# Substitutions in a minibinder against a Nocardia immunity protein

The site posed a problem of mixed chemistry: a binder had to accommodate closely spaced arginines and acidic side chains while covering the methionine, tyrosine, leucine and valine among them. The target was a contact-dependent growth inhibition system immunity protein from Nocardia, and the binder had 71 residues.

Target sequence: MLESDASIEQLEGRWPESDPDASRLIRVVHGLRRLPISALTAEDLRILLGQREAVSAVLPRALDLIDADPLTSGDMYPGDLLVVVLRLGEAGALNSKDIDRLRVAIERIRQIDDGSVVGEIWERAASLGIA

Starting binder sequence: MKEFFLEKLEEIAEEYDDDEDIKKAIEIISGDISDNEAADVIRELIDISEPKELREELKEVLKEYLEKKNQ

Here is the predicted structure of the unmutated complex.
């Protein structure tokens, strides 16, 4: 069932209520799971994908943002969302269609890079064979 | 490169009463790891840190590290 406003919780099931003593990161992830996936920001997606939470459910949205602006940013630096998706690729978590979308994003960045793009993007793209 | 960031992390650790998570990050980064692995350690430290002020300080450290690496 495909629903554009579905939350991770609706797609994957409800987690038990978090312990009051749970780490900050756990509490943040619990909250994000209840939001419609369409409402997740680049920072929200960076956190979720960094923890490998609900990758199949949220990766399409992250790639949509990257397609629109490869240097889209959460709260850390331009392209920080792209970096976390590249890390997923290095870990073997992306299929060939996802890798092709990243290849397009890398090519777009290469055309506009004035030397300010963090070098980690090029290094990780090279490790995946797309730079 | 990482010696500069290790000094900053040691200062931050002292500011936060030798916080165990910060000290663990220092130990890992001091080891034989790549720059990308070090950046991943810092990213994890940011995301687990409770005080907002600490997270912002660590984000600045990460930004400086990435900028210096690009030079």
């Amino acid at each position: 069932m495909l629903e554009s406003d579905a939350s991770i919780e609706q797609l994957e099931g409800r987690w038990p209520e978090s312990d009051p003593d749970a780490s900050r990161l756990i509490r943040v992830v619990h909250g994000l799971r209840r939001l419609p996936i369409s409402a997740l920001t680049a920072e929200d997606l960076r956190i979720l994908l960094g923890q490998r939470e609900a990758v199949s459910a949220v990766l399409p949205r992250a790639l949509d943002l990257i397609d629109a602006d490869p240097l889209t940013s959460g709260d850390m630096y331009p392209g920080d969302l792209l970096v976390v998706v590249l890390r997923l690729g290095e870990a073997g978590a992306l299929n060939s269609k996802d890798i092709d979308r990243l290849r397009v994003a890398i090519e777009r960045i290469r055309q506009i890079d004035d030397g300010s793009v963090v070098g980690e993007i090029w290094e990780r793209a090279a490790s995946l064979g797309i730079a | 490169m990482k010696e500069f960031f290790l000094e900053k992390l040691e200062e931050i650790a002292e500011e936060y009463d030798d916080d165990e998570d910060i000290k663990k990050a220092i130990e890992i980064i001091s080891g034989d790891i790549s720059d990308n692995e070090a950046a991943d350690v810092i990213r994890e430290l940011i995301d687990i840190s409770e005080p907002k002020e600490l997270r912002e300080e660590l984000k600045e450290v990460l930004k400086e590290y990435l900028e210096k690496k690009n030079q």

All structures and effects on binding were computed, and none was measured experimentally. Each mutant was built from and compared with the incumbent, the best design up to that point. Substituted positions always belong to the binder, which faced the target mainly through helices 3 and 4.

## K to I at position 63

K63, in helix 4, only grazed target M76. Isoleucine was predicted to leave binding essentially unchanged. It made equally marginal contact, so the added hydrophobicity probably had little to act on, and the incumbent stayed.

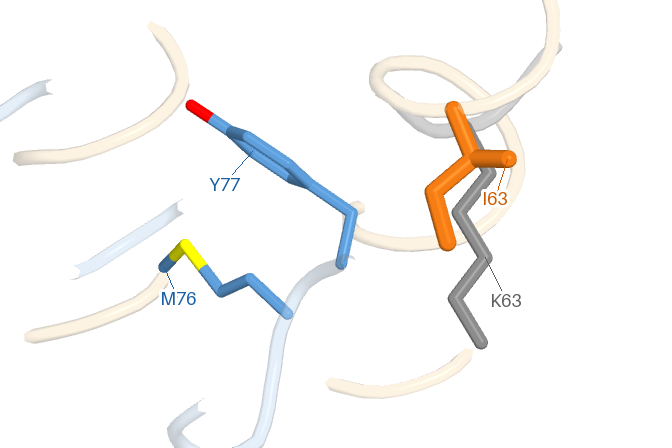
K to I at position 63 near target M76 and Y77, with the old side chain gray, the new one orange and target residues blue. These views use one predicted model apiece and draw its polar contacts as dashes; the text goes by what most predictions agree on, which may be fewer bonds.

## N to D at position 36, D to E at position 40, K to Y at position 69

In helix 3, N36 hydrogen-bonded to target E123, and D40 paired with target R87 and R124. K69, in helix 4, formed a salt bridge with E123. Predicted binding hardly moved, and the mutant was set aside. D36 placed a negative charge beside E123, E40 kept only the R87 pairing, and Y69 had no lasting contact. A new salt bridge from binder K59 to target D75 may have offset these losses.

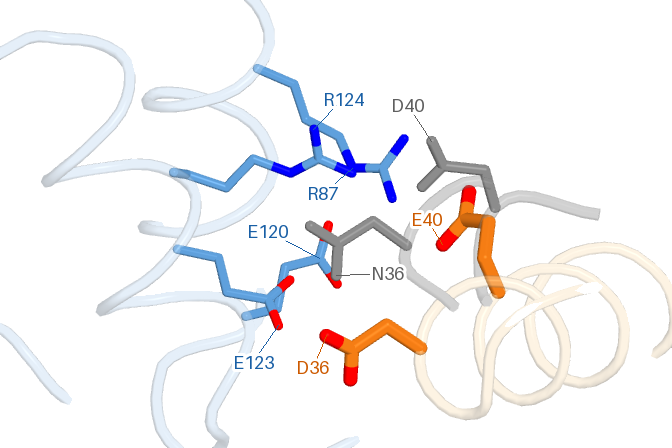
D to E at position 40 and N to D at position 36, with target R87, E120, E123 and R124.

## E to D at position 50, E to I at position 64

Loop residue E50 engaged target R24 and paired with target R27, while E64 lay outside the interface. No appreciable change in binding was predicted, so neither substitution was kept. The shorter D50 retained a hydrogen bond to the R24 backbone but lost R27, suggesting that this salt bridge was dispensable. I64 remained out of contact.

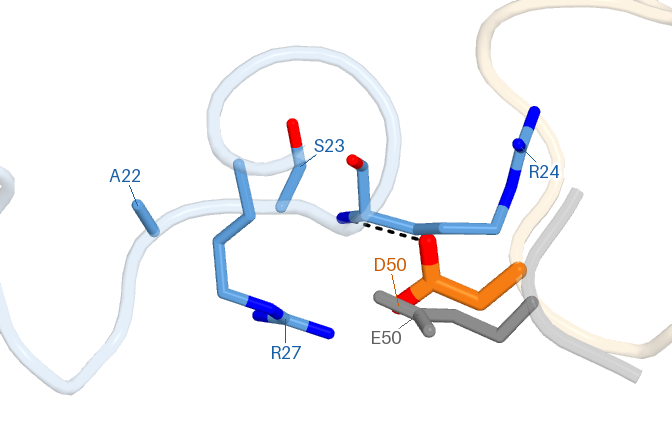
E to D at position 50, with target R24 and R27.

## D to Y at position 47, K to H at position 63

D47, in helix 3, lay against target L25, made a backbone hydrogen bond with target R24 and paired with target R46. K63 skimmed target M76. The pair was predicted to impair binding severely and was rejected. No reliable binding mode emerged. Tyrosine may have been too bulky and could not balance the charge of R46, although its effect was not isolated.

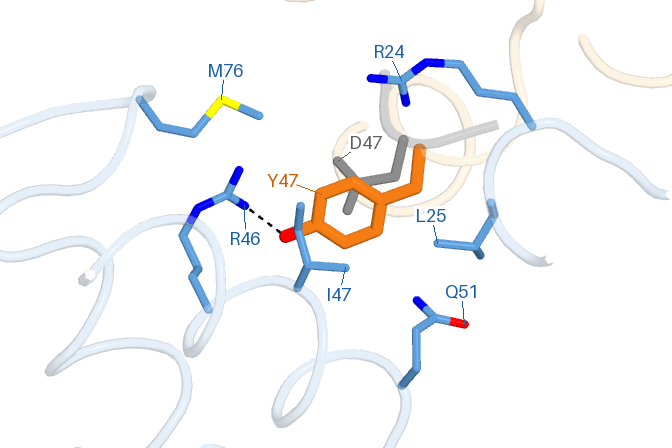
D to Y at position 47, with target R24, L25 and R46.

## N to L at position 36, K to A at position 69

Both N36 and K69 made polar contacts with target E123. Replacing them was predicted to be roughly neutral for binding, and the incumbent stood. L36 rested against target E120 and E123, whereas A69 lost contact. New packing and a lost salt bridge may have cancelled.

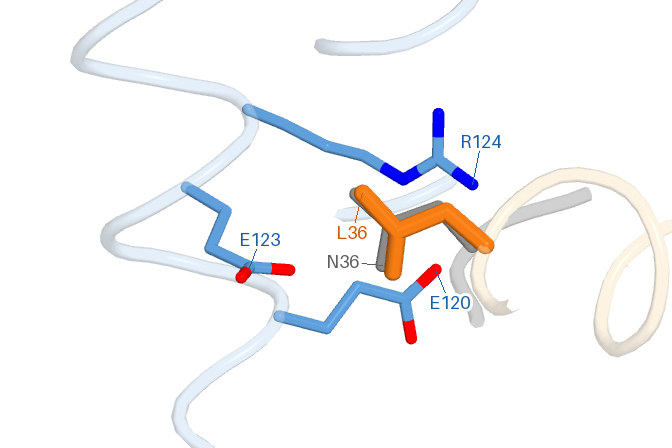
N to L at position 36, with target E120, E123 and R124.

## I to M at position 46, D to F at position 47, L to I at position 62

I46 touched target M76, D47 engaged target R24, L25 and R46, and L62 lay against target Y77. A large predicted impairment of binding ruled this mutant out. It could not be placed reliably on the target. An aromatic ring at position 47 was again a suspect, but either accompanying substitution could have contributed.

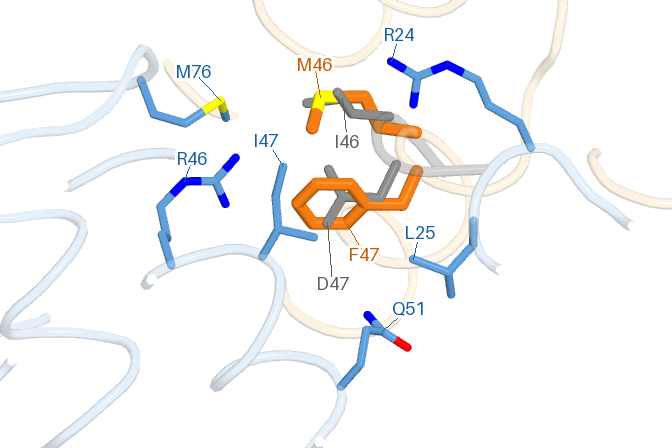
D to F at position 47 and I to M at position 46, with target L25, R46 and M76.

## R to K at position 43

R43, in helix 3, hydrogen-bonded to target Y77 and paired with target E120, close to the positive charge of target R124. Lysine was predicted to improve binding, and this mutant became the incumbent. K43 preserved both interactions, though it now neighbored target R87. Binder K59 gained target D75 and L62 gained target M76, while D40 and E44 lost some contacts. The smaller cationic group perhaps fitted better beside the target's arginines.

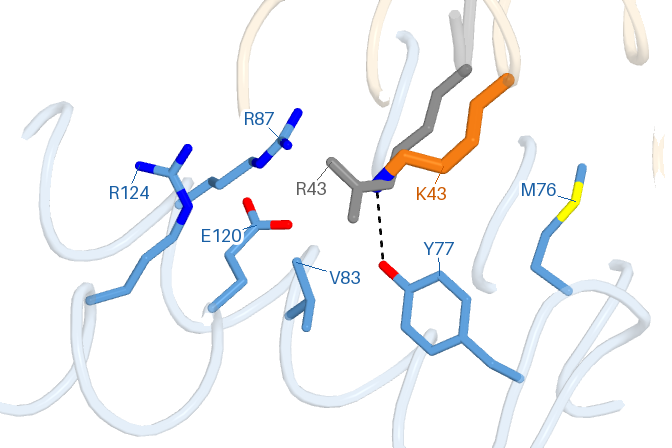
R to K at position 43, with target Y77, R87, E120 and R124.

## D to P at position 17, Y to F at position 65

Neither D17, in a loop, nor Y65, in helix 4, held any persistent contact with the target. Binding was predicted to stay about the same, and both substitutions were dropped. The new residues also remained off the interface, consistent with their small effect.

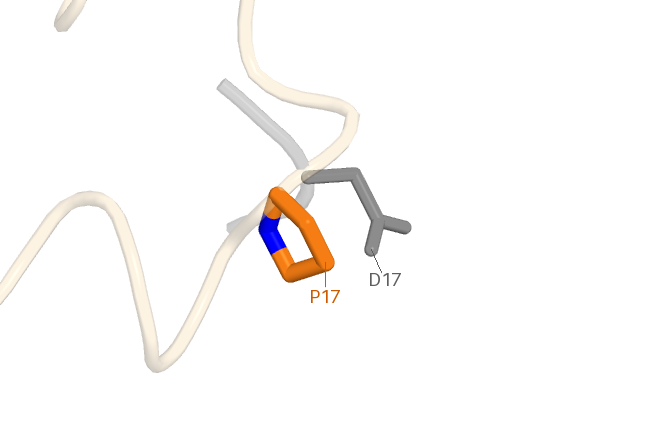
D to P at position 17, with no target residue near enough to be drawn.

## N to L at position 36, A to L at position 39

In the incumbent, N36 touched target E120 and hydrogen-bonded to target E123, while A39 made no stable contact. Together the leucines were predicted to improve binding, and both were carried forward. L36 spread across target E120, E123 and R124, L39 reached E120, and binder D40 regained its salt bridge with R124. Charged side chains have nonpolar stems, which the leucines plausibly covered. Neither was tested alone.

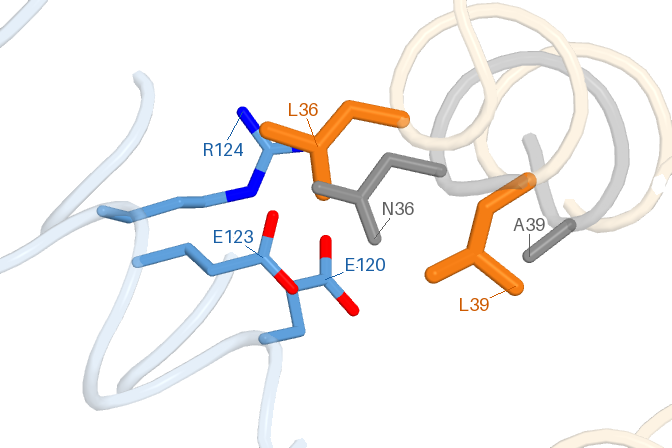
N to L at position 36 and A to L at position 39, with target E120, E123 and R124.

## K to R at positions 63 and 69

K63 now had no persistent partner, and K69 only brushed target E123. A predicted improvement in binding made this mutant the incumbent. R63 hydrogen-bonded to the backbone of target D75 and M76, and R69 formed a salt bridge with E123. Binder N70 recovered hydrogen bonds to the backbone of target V117 and G119, though K59 lost its salt bridge. Arginine's reach and multiple donors probably helped at one or both positions.

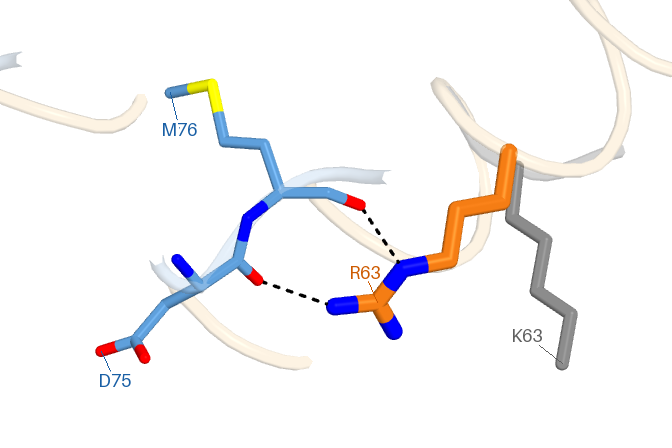
K to R at position 63, with target D75 and M76.

## D to L at position 47

D47 still engaged target R24, L25 and R46, near the like charge of target E43. Leucine was predicted to impair binding and was not retained. It kept the backbone hydrogen bond and added contacts with target I47 and M76, but lost the salt bridge. The extra nonpolar contact apparently did not compensate for depriving target R46 of its polar partner.

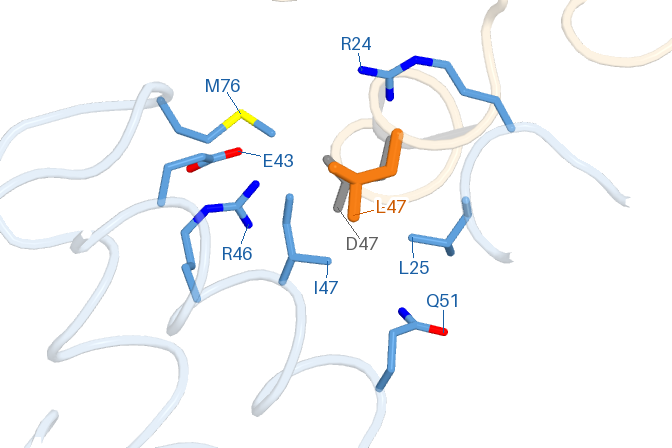
D to L at position 47, with target L25, R46, I47 and M76.

## I to V at position 46, N to I at position 70

I46 contacted target M76, and N70, late in helix 4, hydrogen-bonded to the backbone of target V117 and G119. This mutant was predicted to impair binding greatly and was discarded. V46 still reached M76, while I70 lay against target S116 and V118 without hydrogen bonding. Loss of the amide offered a likely explanation, although the smaller valine may have shared the cost.

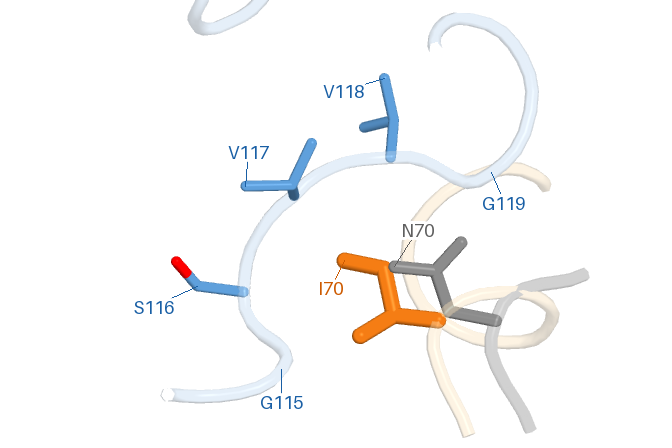
N to I at position 70, with target S116, V117, V118 and G119.

## F to L at position 5, I to L at position 12, E to K at position 57

F5 and I12, in helix 1, and E57, in helix 4, all lacked sustained target contacts. The combination was predicted to improve binding and replaced the incumbent. The new residues did not engage the target either, so the contacts left the gain unexplained.

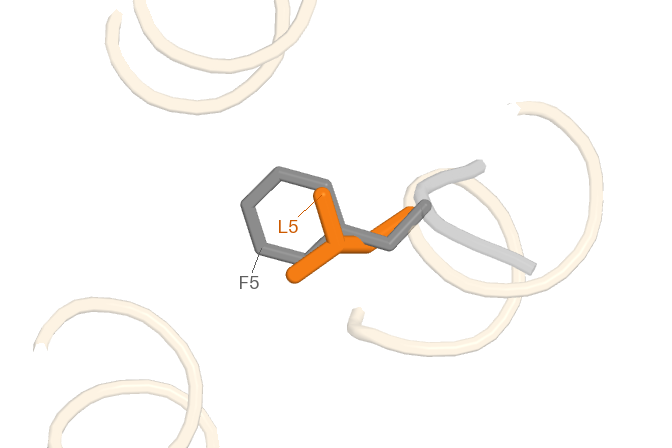
F to L at position 5, with no target residue within drawing range.

## K to M at position 59, L to H at position 62

K59 rested against target D75, and L62 covered target M76 and Y77. Impaired binding was predicted, so the incumbent remained. M59 kept D75, but H62 touched only Y77, and binder R63 lost its backbone hydrogen bonds to the target. The more polar histidine may have seated this target loop less well.

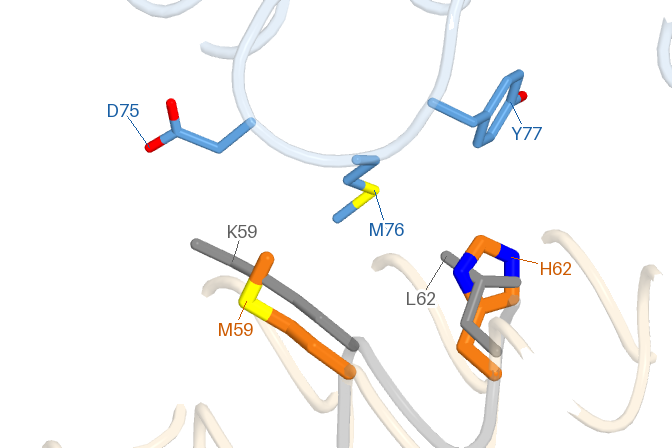
L to H at position 62 and K to M at position 59, with target D75, M76 and Y77.

## I to R at position 46, L to N at position 66

I46 met target M76, while L66, in helix 4, contacted target Y77 and V118. The substitutions were predicted to impair binding drastically and were abandoned. No dependable complex was obtained, plausibly because both put polar groups against nonpolar surfaces.

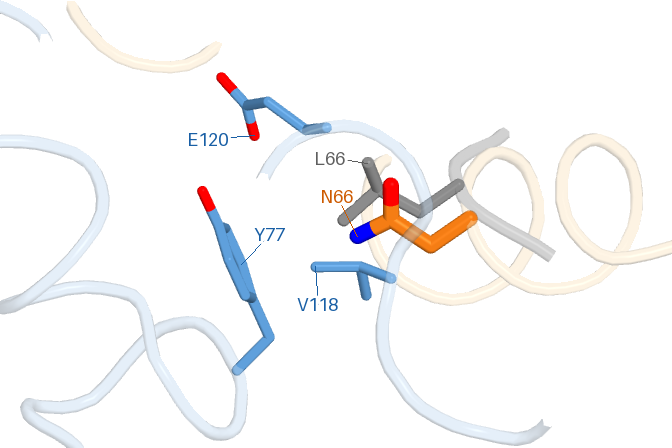
L to N at position 66, overlaid on the earlier design's pose, with target Y77, V118 and E120.

## K to E at position 43, D to P at position 47, L to H at position 66

K43 contacted target M76, Y77 and E120, D47 paired with target R46, and L66 covered target Y77 and V118. Predicted binding fell sharply, and nothing was carried forward. E43 in the binder paired with target R87 but faced the like charge of E120. P47 lost the salt bridge and may have strained helix 3. H66 gained a hydrogen bond to E120, but binder I46 and L62 lost their hold on M76 and Y77, respectively. The individual effects could not be separated.

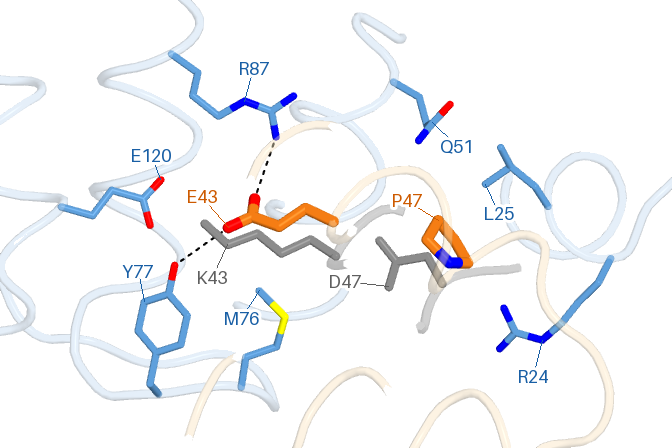
K to E at position 43 and D to P at position 47, with target R24, L25, R87 and E120.

## L to S at position 36, K to R at position 43, I to Y at position 48

L36 covered target E120, E123 and R124, K43 paired with E120, and I48 touched target L25. The mutant was predicted to impair binding and was not adopted. S36 traded its packing for a hydrogen bond to R124, R43 sat near both target R87 and R124, and Y48 added contact with target S23. Lost coverage and the return to arginine both plausibly contributed.

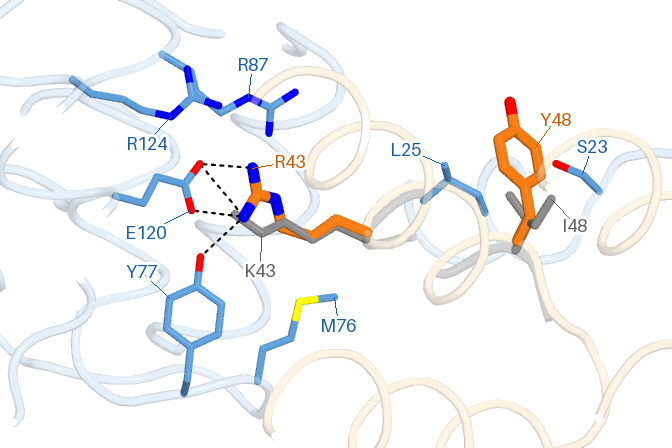
K to R at position 43 and I to Y at position 48, with target S23, L25, R87, E120 and R124.

## D to E at position 40, D to Q at position 47

D40 paired with target R87 and R124, and D47 with target R46. These substitutions left predicted binding about level, and the incumbent was retained. E40 preserved its salt bridges, while Q47 hydrogen-bonded to target R46 and touched target M76. A neutral polar partner therefore seemed sufficient for R46.

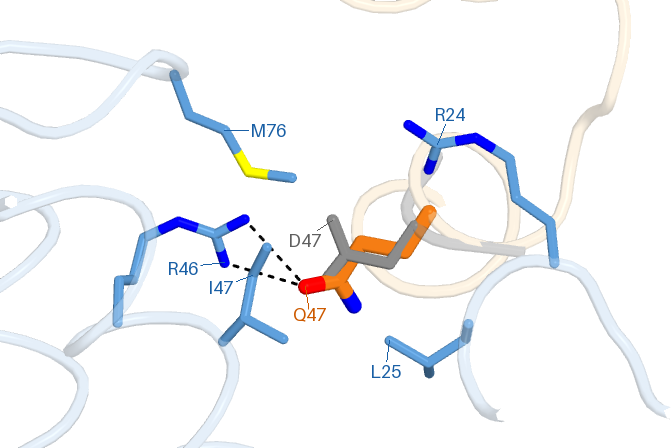
D to Q at position 47, with target R24, L25, R46 and M76.

## The final design and the site's preferences

The best design carried L at positions 5, 12, 36 and 39, K at 43 and 57, and R at 63 and 69. It was predicted to bind far better than the starting design, with a confidently modelled interface.

Final binder sequence: MKEFLLEKLEELAEEYDDDEDIKKAIEIISGDISDLEALDVIKELIDISEPKELREKLKEVLREYLEKRNQ

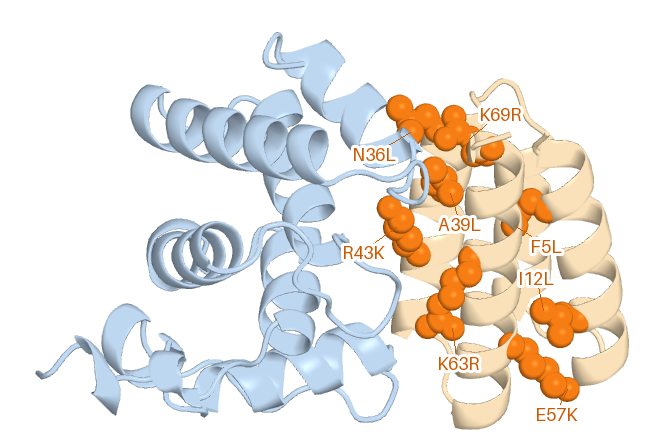
The final complex, with the target pale blue, the binder pale orange and side chains that differ from the start as orange spheres.

The predictions favored a nonpolar center, with binder I46, L62 and L66 covering target M76, Y77 and V118, and binder L36 and L39 lying along the stems around target E120. Around this center they favored specific polar partners: an acid at position 40 for target R87 and R124, lysine over arginine at 43 for Y77 and E120, and aspartate or glutamine at 47 for target R46. In helix 4, they favored R63 and N70 for the target's loop backbones and R69 for E123.

The predictions disfavored leucine at position 47 and, on the evidence of combined substitutions only, aromatics or proline there, an acid at 43, polar replacements at 46, 62 or 66, and isoleucine at 70.